Reading a nanobody interface with a SinR family protein

Target, a bacterial SinR family protein: MLKSYMIGYDLNKSGKNYSGLTEKIKEISGTWWHHLDSTWIVKSEKSAVEIRDLLSPFIDADDELLVAGLSGDAAWKGFNSKGSEWIKKHL

Starting binder, a nanobody (VHH): EVQLVESGGGLVQPGGSLTLSCAASGFSISTATLAWYRQAPGKKRELVAGITGSGLPYYMDSVKGRFTISRDNAKNSVYLQMNSLRAEDTAVYYCAAIEFTYRGTYEYWGQGTLVTVSS

This is the structural model for those sequences.
Amino acid sequence: MLKSYMIGYDLNKSGKNYSGLTEKIKEISGTWWHHLDSTWIVKSEKSAVEIRDLLSPFIDADDELLVAGLSGDAAWKGFNSKGSEWIKKHL
Amino acid sequence: EVQLVESGGGLVQPGGSLTLSCAASGFSISTATLAWYRQAPGKKRELVAGITGSGLPYYMDSVKGRFTISRDNAKNSVYLQMNSLRAEDTAVYYCAAIEFTYRGTYEYWGQGTLVTVSS
Repeated sequence: MLKSYMIGYDLNKSGKNYSGLTEKIKEISGTWWHHLDSTWIVKSEKSAVEIRDLLSPFIDADDELLVAGLSGDAAWKGFNSKGSEWIKKHL
Repeated sequence: EVQLVESGGGLVQPGGSLTLSCAASGFSISTATLAWYRQAPGKKRELVAGITGSGLPYYMDSVKGRFTISRDNAKNSVYLQMNSLRAEDTAVYYCAAIEFTYRGTYEYWGQGTLVTVSS
């Protein structure tokens, strides 16, 4: 069963070259939304703990990562039509 | 005193195989995320493979299909089976553990074991 998650990160020291992190988020996601700099919304069958564990080796020990399940209640401002339609369809 | 001790490195011919081992002491690996990294001379340390606390393995593209990571929680150990070795696999291999606690996230590193792939 696909679950909805928000994935947020704060990359403190060498974050400009975390292309591996971006690729891994896409790989573990059935579909994904990335219209904020450091925030993704994803659909996945994995638990929040599993997602955290899969992503943690791609970031440094002093970086920050949050994986949170979403209820589907959402409101937004300023996204283009693609970003807005994705939220309507998948949340 | 937390320790990770790698072993199993050595000299091997192209196409050959090696098994790396990493024994942990001072903590239980049972819920930790475990990973192998490598660093070739003059290059940055890079992730090779990892395995989650629940036992889900994952691999970087450069080693997918050739390397297998596994964990044995009863022996408090993680392994890297390396097959079809190539010259570009020559590096120092490091075992790492990422432990998530209520007090924070802790990373532990071994001292590394050298793998040389040469004719």

The site centres on a helical stretch of the target that carries Glu50, Arg52, Asp53, Leu54, Ser56, Pro57 and Phe58, followed by a loop with Ile59, Asp60 and Ala61. Gly15, Lys24 and Lys46 complete it. Both chains are numbered sequentially, without an antibody numbering scheme.

All structures and outcomes here are computed predictions, plausible but unverified by experiment. Each round makes one edit to the template, meaning the best binder so far.

Problem 1. Binder Thr33 lies in CDR1. Its contacts are unknown, because the starting design cannot be placed reliably on the target. Does T33H bring about stronger binding than the template's?

Solution. No, predicted binding weakens, and Thr33 stays. The histidine variant cannot be placed either, so no contacts explain the result.

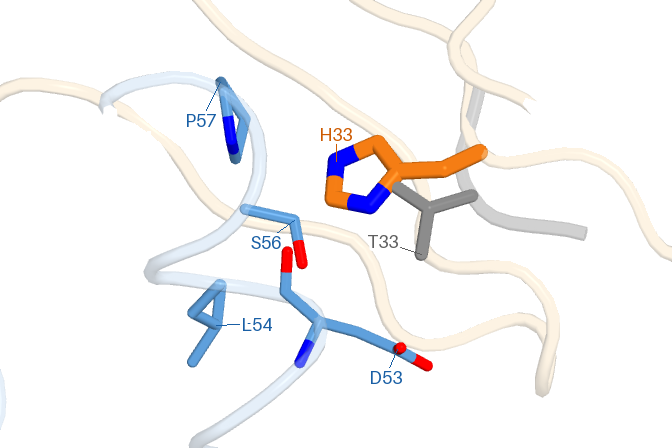
T33H, with the old side chain in gray, the new one in orange, and target Asp53, Leu54, Ser56 and Pro57 in blue. Here and below, any dashes link polar atoms that lie close in one sampled model; the text follows the consensus of the predictions, so the two can differ.

Problem 2. Binder Glu107, in CDR3, likewise has no known partners. E107Y: keep or toss?

Solution. Keep; predicted binding improves greatly, and this variant becomes the template. The binder now takes a defined position, with Tyr107 resting on target Asp60 and Ala61 and hydrogen bonding to the backbone of target Ser56 and Ile59. The edit probably removes repulsion near Asp60 while supplying a broad ring to cover the loop.

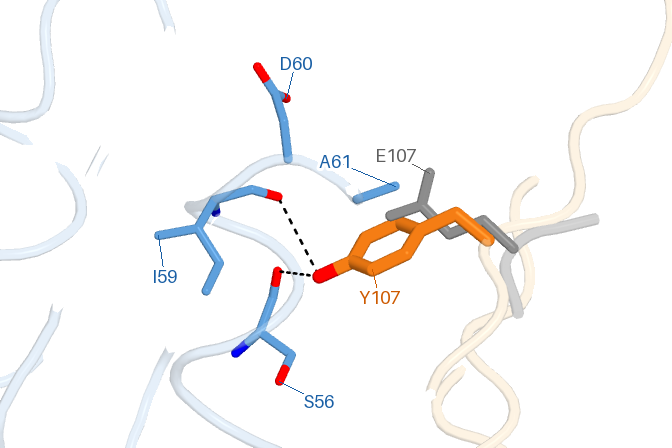
E107Y beside target Ser56, Ile59, Asp60 and Ala61.

Problem 3. Binder Phe100, in CDR3, lies against target Arg52, Asp53 and Ser56. Judge the F100E variant: does binding drop?

Solution. Yes, it is predicted to drop sharply, and Phe100 stays. The binder's placement becomes uncertain. Glutamate could in principle pair with Arg52, but losing the ring and bringing a negative charge near Asp53 probably cost more.

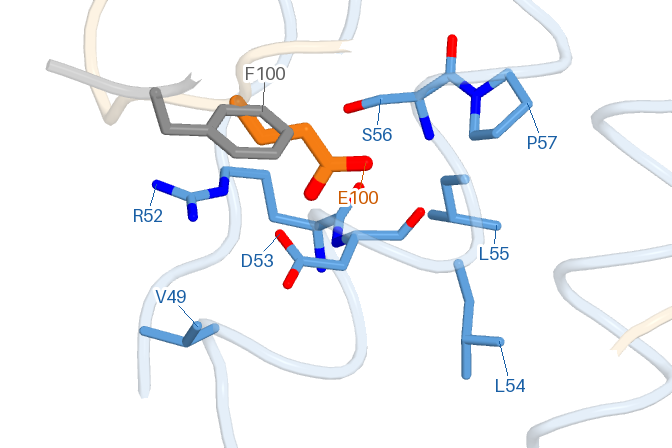
F100E laid onto the earlier design's pose, with target residues including Arg52, Asp53 and Ser56.

Problem 4. In the current template, binder Thr33 touches target Pro57. A quick check on T33Y: gain, loss or wash?

Solution. A large predicted loss, so the edit is discarded. No dependable arrangement of the complex emerges. A tyrosine ring may be too bulky to fit so close to the helix.

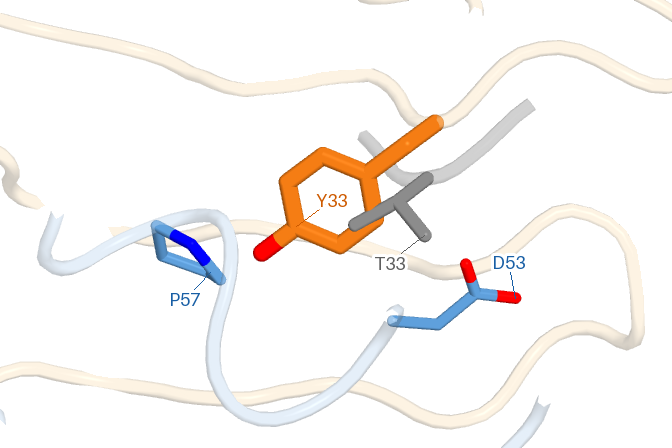
T33Y beside target Asp53 and Pro57.

Problem 5. T33N replaces the same threonine, next to target Pro57, with a small amide. Should you expect it to leave binding intact or change it?

Solution. Expect a change, much for the worse; the template stands. Again the model cannot settle on a position. Asparagine is close to threonine in size, so its greater polarity or different branching is the likelier trouble.

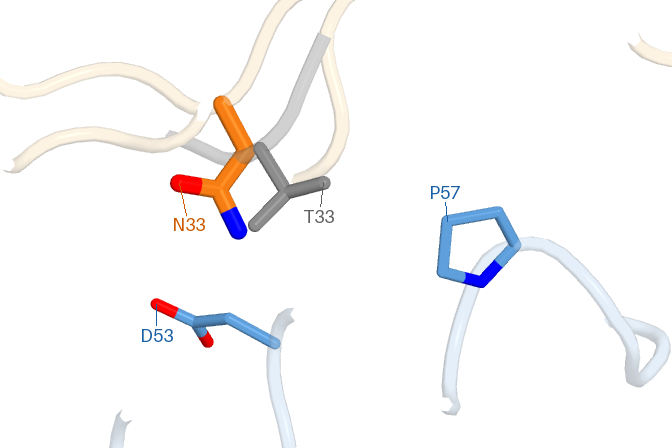
T33N with target Asp53 and Pro57.

Problem 6. Binder Tyr107 covers target Asp60 and Ala61 and hydrogen bonds to the backbone of Ser56 and Ile59. What would you expect from Y107I?

Solution. Expect much weaker binding, so Tyr107 stays. The variant has no reliable placement. Hydrophobicity alone seems insufficient here, as isoleucine offers neither the reach nor the flat face of a ring.

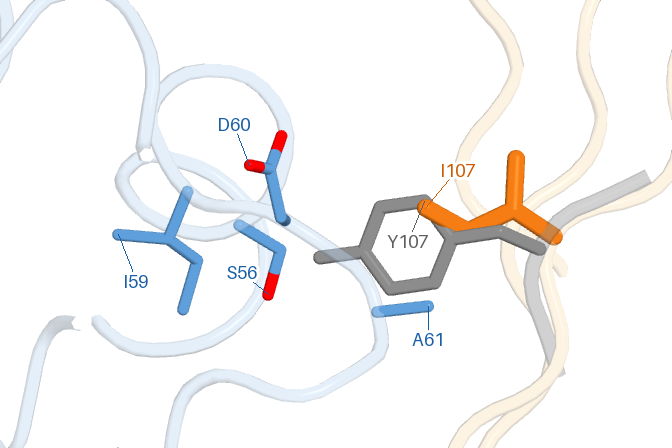
Y107I with target Ser56, Ile59, Asp60 and Ala61.

Problem 7. T33V swaps the hydroxyl of binder Thr33, the residue against target Pro57, for a methyl group. Does it bring about stronger binding?

Solution. Yes, stronger binding is predicted, and T33V joins the template. Val33 touches target Asp53 as well as Pro57. The backbone of binder Gly53 gains a hydrogen bond to Asp53, and binder Tyr58 bonds to that residue's backbone, although binder Phe100 loses touch with target Asp53 and Ser56. Unlike histidine, tyrosine and asparagine, valine preserves threonine's compact, beta-branched shape, and its nonpolar surface probably suits the proline better.

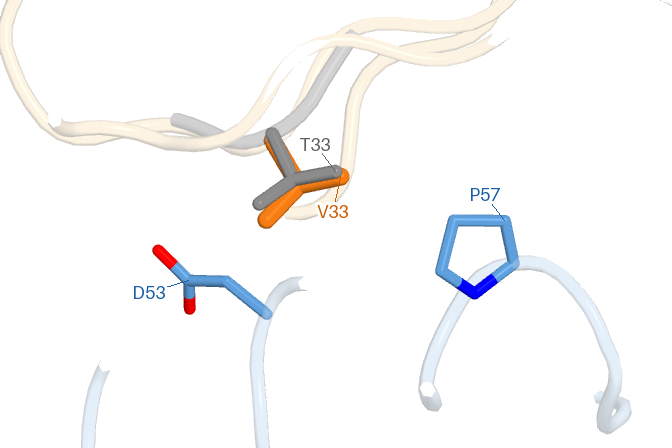
T33V next to target Asp53 and Pro57.

Problem 8. Binder Tyr107 still meets target Asp60 and Ala61 and bonds to the backbone of Ser56 and Ile59. Y107W: keep or toss?

Solution. Either; predicted binding is about the same, and the template retains tyrosine. Trp107 covers Asp60 and Ala61 without the hydrogen bonds, while binder Ile98 parts from target Pro57. This suggests that the aromatic surface matters more than the hydroxyl.

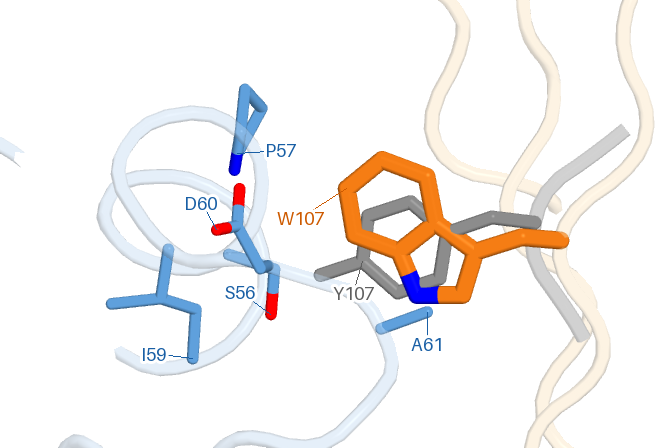
Y107W with target Ser56, Pro57, Ile59, Asp60 and Ala61.

Problem 9. Binder Leu56, in CDR2, leans on target Leu54. Judge the L56V variant: does binding drop?

Solution. No, it holds about steady in the prediction, and Leu56 stays. The shorter valine makes no lasting contact with the target, so the contact between the leucines probably contributes little.

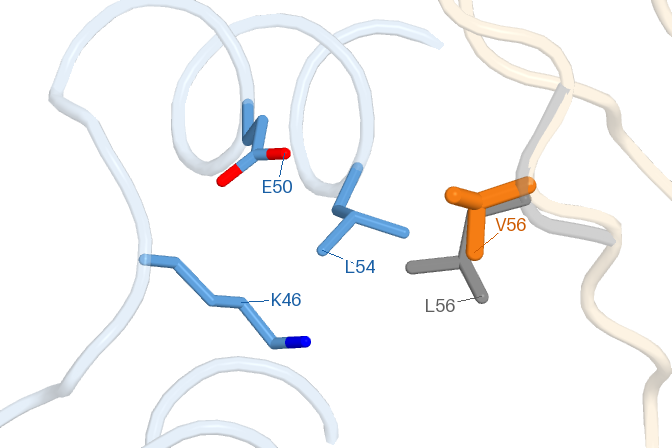
L56V with target Lys46, Glu50 and Leu54.

Problem 10. Binder Phe100 now rests only on target Arg52. F100Q: gain, loss or wash?

Solution. A heavy predicted loss, and the template is unchanged. Gln100 still lies against Arg52, so the contacts alone do not explain it. An aromatic face can attract arginine's charged group, an interaction that a flexible amide may replace poorly.

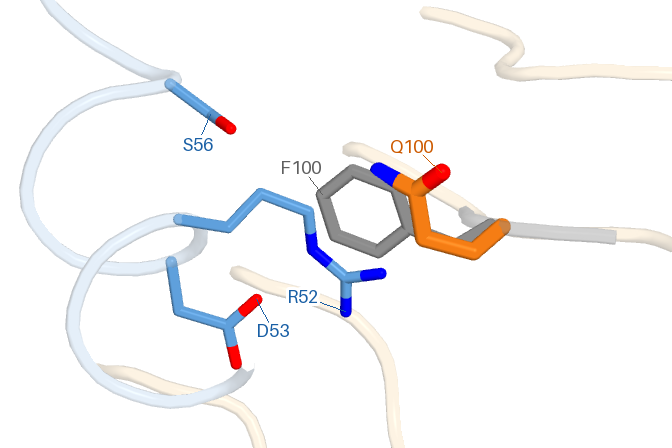
F100Q beside target Arg52, Asp53 and Ser56.

Problem 11. F100S puts a small polar side chain in place of the binder's ring at target Arg52. Should you expect binding to stay intact or change?

Solution. Expect it to change, greatly for the worse, so Phe100 remains. Ser100 only grazes Arg52, and binder Tyr58 loses its hydrogen bond to the backbone of target Leu54. As with glutamate and glutamine, the missing ring is the likely cause.

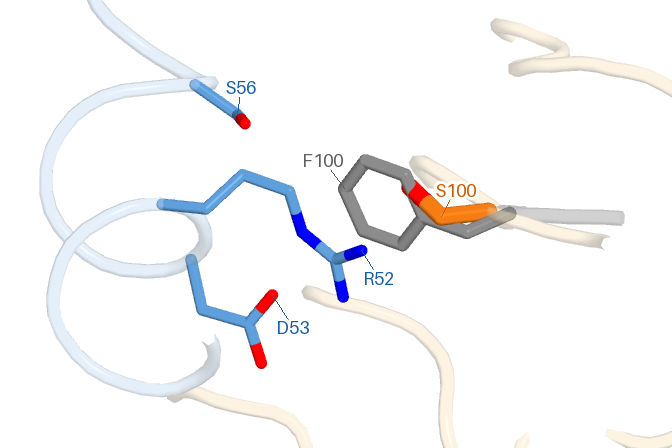
F100S with target Arg52, Asp53 and Ser56.

Problem 12. L56G removes the side chain of binder Leu56, which touches target Leu54. What would you expect?

Solution. Expect roughly unchanged binding; the template keeps leucine. Gly56 just brushes target Glu50, while binder Thr52 gains packing and a hydrogen bond with that glutamate. These may compensate, but the valine result also suggests that the leucine is dispensable.

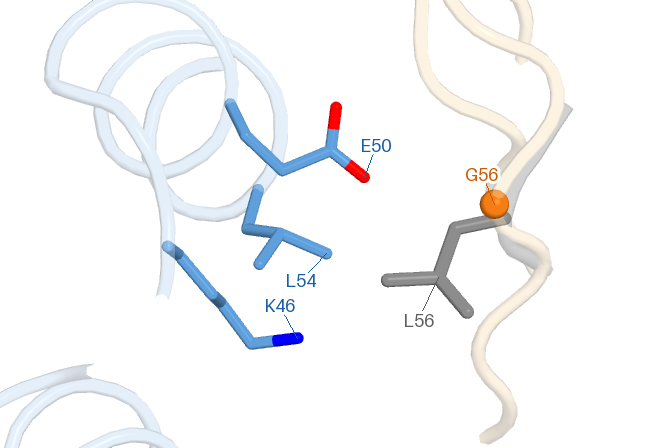
L56G near target Lys46, Glu50 and Leu54.

Problem 13. Binder Tyr58, in CDR2, sits against target Lys24, Leu54, Pro57 and Phe58 and hydrogen bonds to the backbone of Asp53 and Leu54. Does Y58I bring about stronger binding?

Solution. Yes, modelled binding strengthens, and Y58I enters the template. Ile58 keeps the same packing partners without the hydrogen bonds. Binder Ile98 also leaves target Pro57, and binder Tyr107 loses its bond to the backbone of target Ser56. These losses do not explain a gain. Perhaps isoleucine fits this largely hydrophobic patch without the cost of burying a hydroxyl.

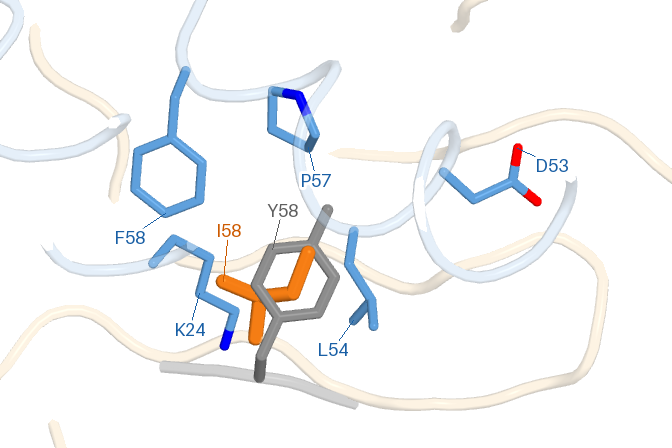
Y58I among target Lys24, Asp53, Leu54, Pro57 and Phe58.

Problem 14. Binder Tyr106, in CDR3, has no consistent partner on the target. Y106R: keep or toss?

Solution. Either; computed binding is essentially unaffected, and Tyr106 stays. Arginine finds no regular partner either. The site has several acidic residues, but this added positive charge is probably too distant to benefit.

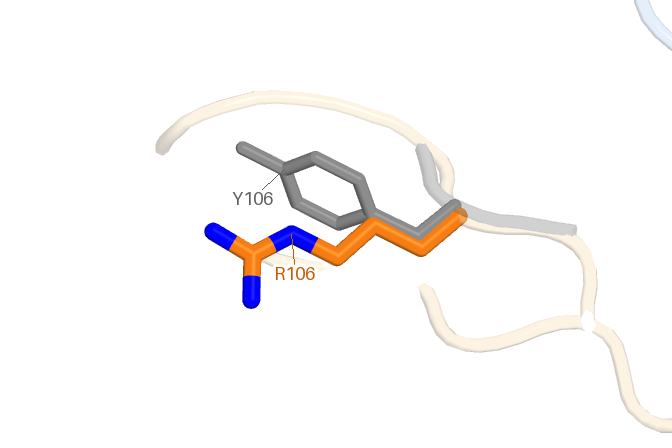
Y106R, with no target residue close enough to be drawn.

Problem 15. Binder Tyr107 now rests on target Asp60 and Ala61 without steady hydrogen bonds. Judge Y107W on this template: does binding drop?

Solution. No, predicted binding holds about level, and tyrosine is retained. Trp107 reaches target Ile59 as well as Asp60 and Ala61, with no clear benefit. As in round 8, either ring seems to serve.

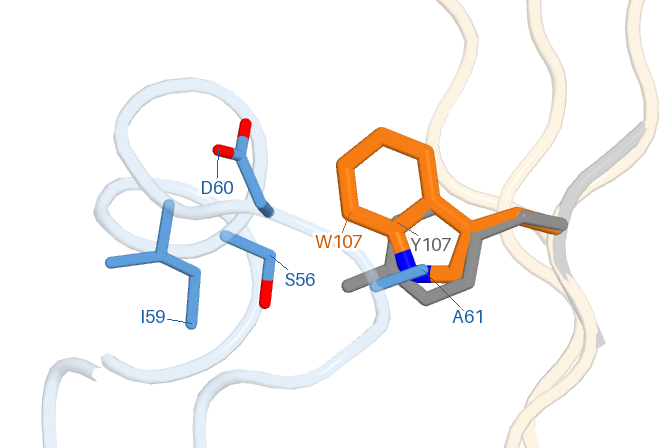
Y107W beside target Ser56, Ile59, Asp60 and Ala61.

Problem 16. Binder Ile58 nestles among target Lys24, Leu54, Pro57 and Phe58. I58F: gain, loss or wash?

Solution. A predicted wash, so Ile58 stays. The new ring meets the same residues. Binder Ile98 regains target Pro57, and binder Tyr107 again bonds to the backbone of target Ser56 and Ile59. Since phenylalanine matches isoleucine, tyrosine's drawback was probably its hydroxyl rather than its ring.

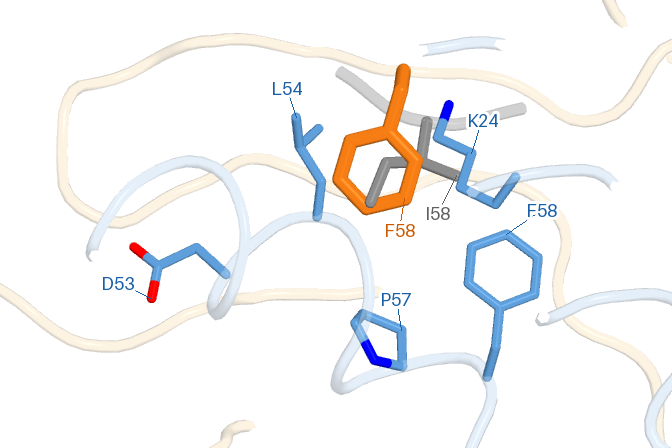
I58F with target Lys24, Leu54, Pro57 and Phe58.

Problem 17. Binder Thr52, in CDR2, presses against target Asp53 and Leu54. Should you expect T52R to leave binding intact or change it?

Solution. Expect a large change for the worse; the edit is dropped. The binder can no longer be positioned with confidence. Although target Glu50 and Asp53 offer opposite charges, arginine probably lacks room against the helix.

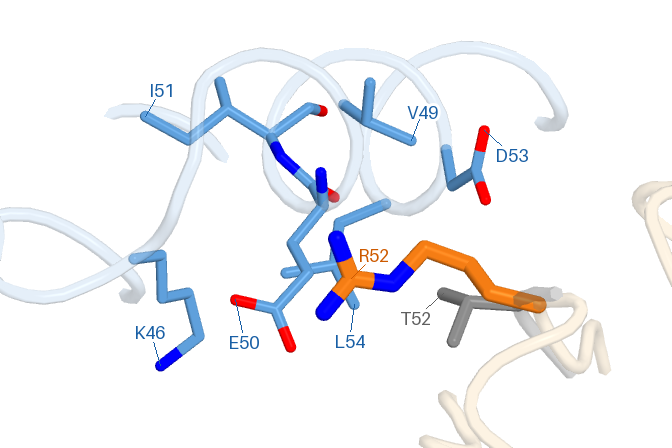
T52R laid onto the earlier design's pose, with target residues including Glu50, Asp53 and Leu54.

The best design in the series carries T33V/Y58I/E107Y. It has a confidently modelled interface and is predicted to bind far better than the start.

Final sequence: EVQLVESGGGLVQPGGSLTLSCAASGFSISTAVLAWYRQAPGKKRELVAGITGSGLPIYMDSVKGRFTISRDNAKNSVYLQMNSLRAEDTAVYYCAAIEFTYRGTYYYWGQGTLVTVSS

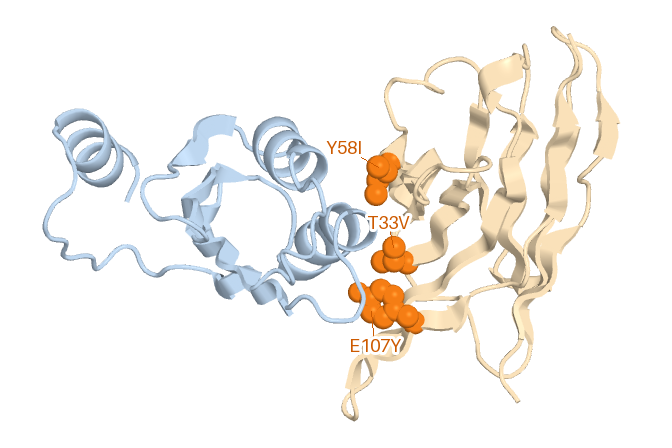
The whole final complex, with the target in pale blue, the binder in pale orange, and side chains that differ from the start as orange spheres.

Against this target, the predictions favor aromatic rings in CDR3: phenylalanine at binder position 100 against target Arg52, and tyrosine or tryptophan at 107 over target Asp60 and Ala61. They also favor a compact valine at binder position 33 beside target Asp53 and Pro57, and nonpolar isoleucine or phenylalanine at 58 against target Lys24, Leu54, Pro57 and Phe58.

Other binder residues support the modelled interface, though no edit tests them. Framework Tyr37, Leu47 and Met60 gather around target Pro57 and Phe58, while binder Gly53, Ser54 and Ile98 meet target Asp53, Glu50 and Ser56, respectively. Binder positions 56 and 106 tolerate the edits tried.

In the binder, the predictions argue against polar replacements at 100, glutamate or isoleucine at 107, bulky or amide side chains at 33, and arginine in place of the small Thr52. Overall, they favor well-fitted nonpolar and aromatic surfaces over added charges or extra hydrogen bonds.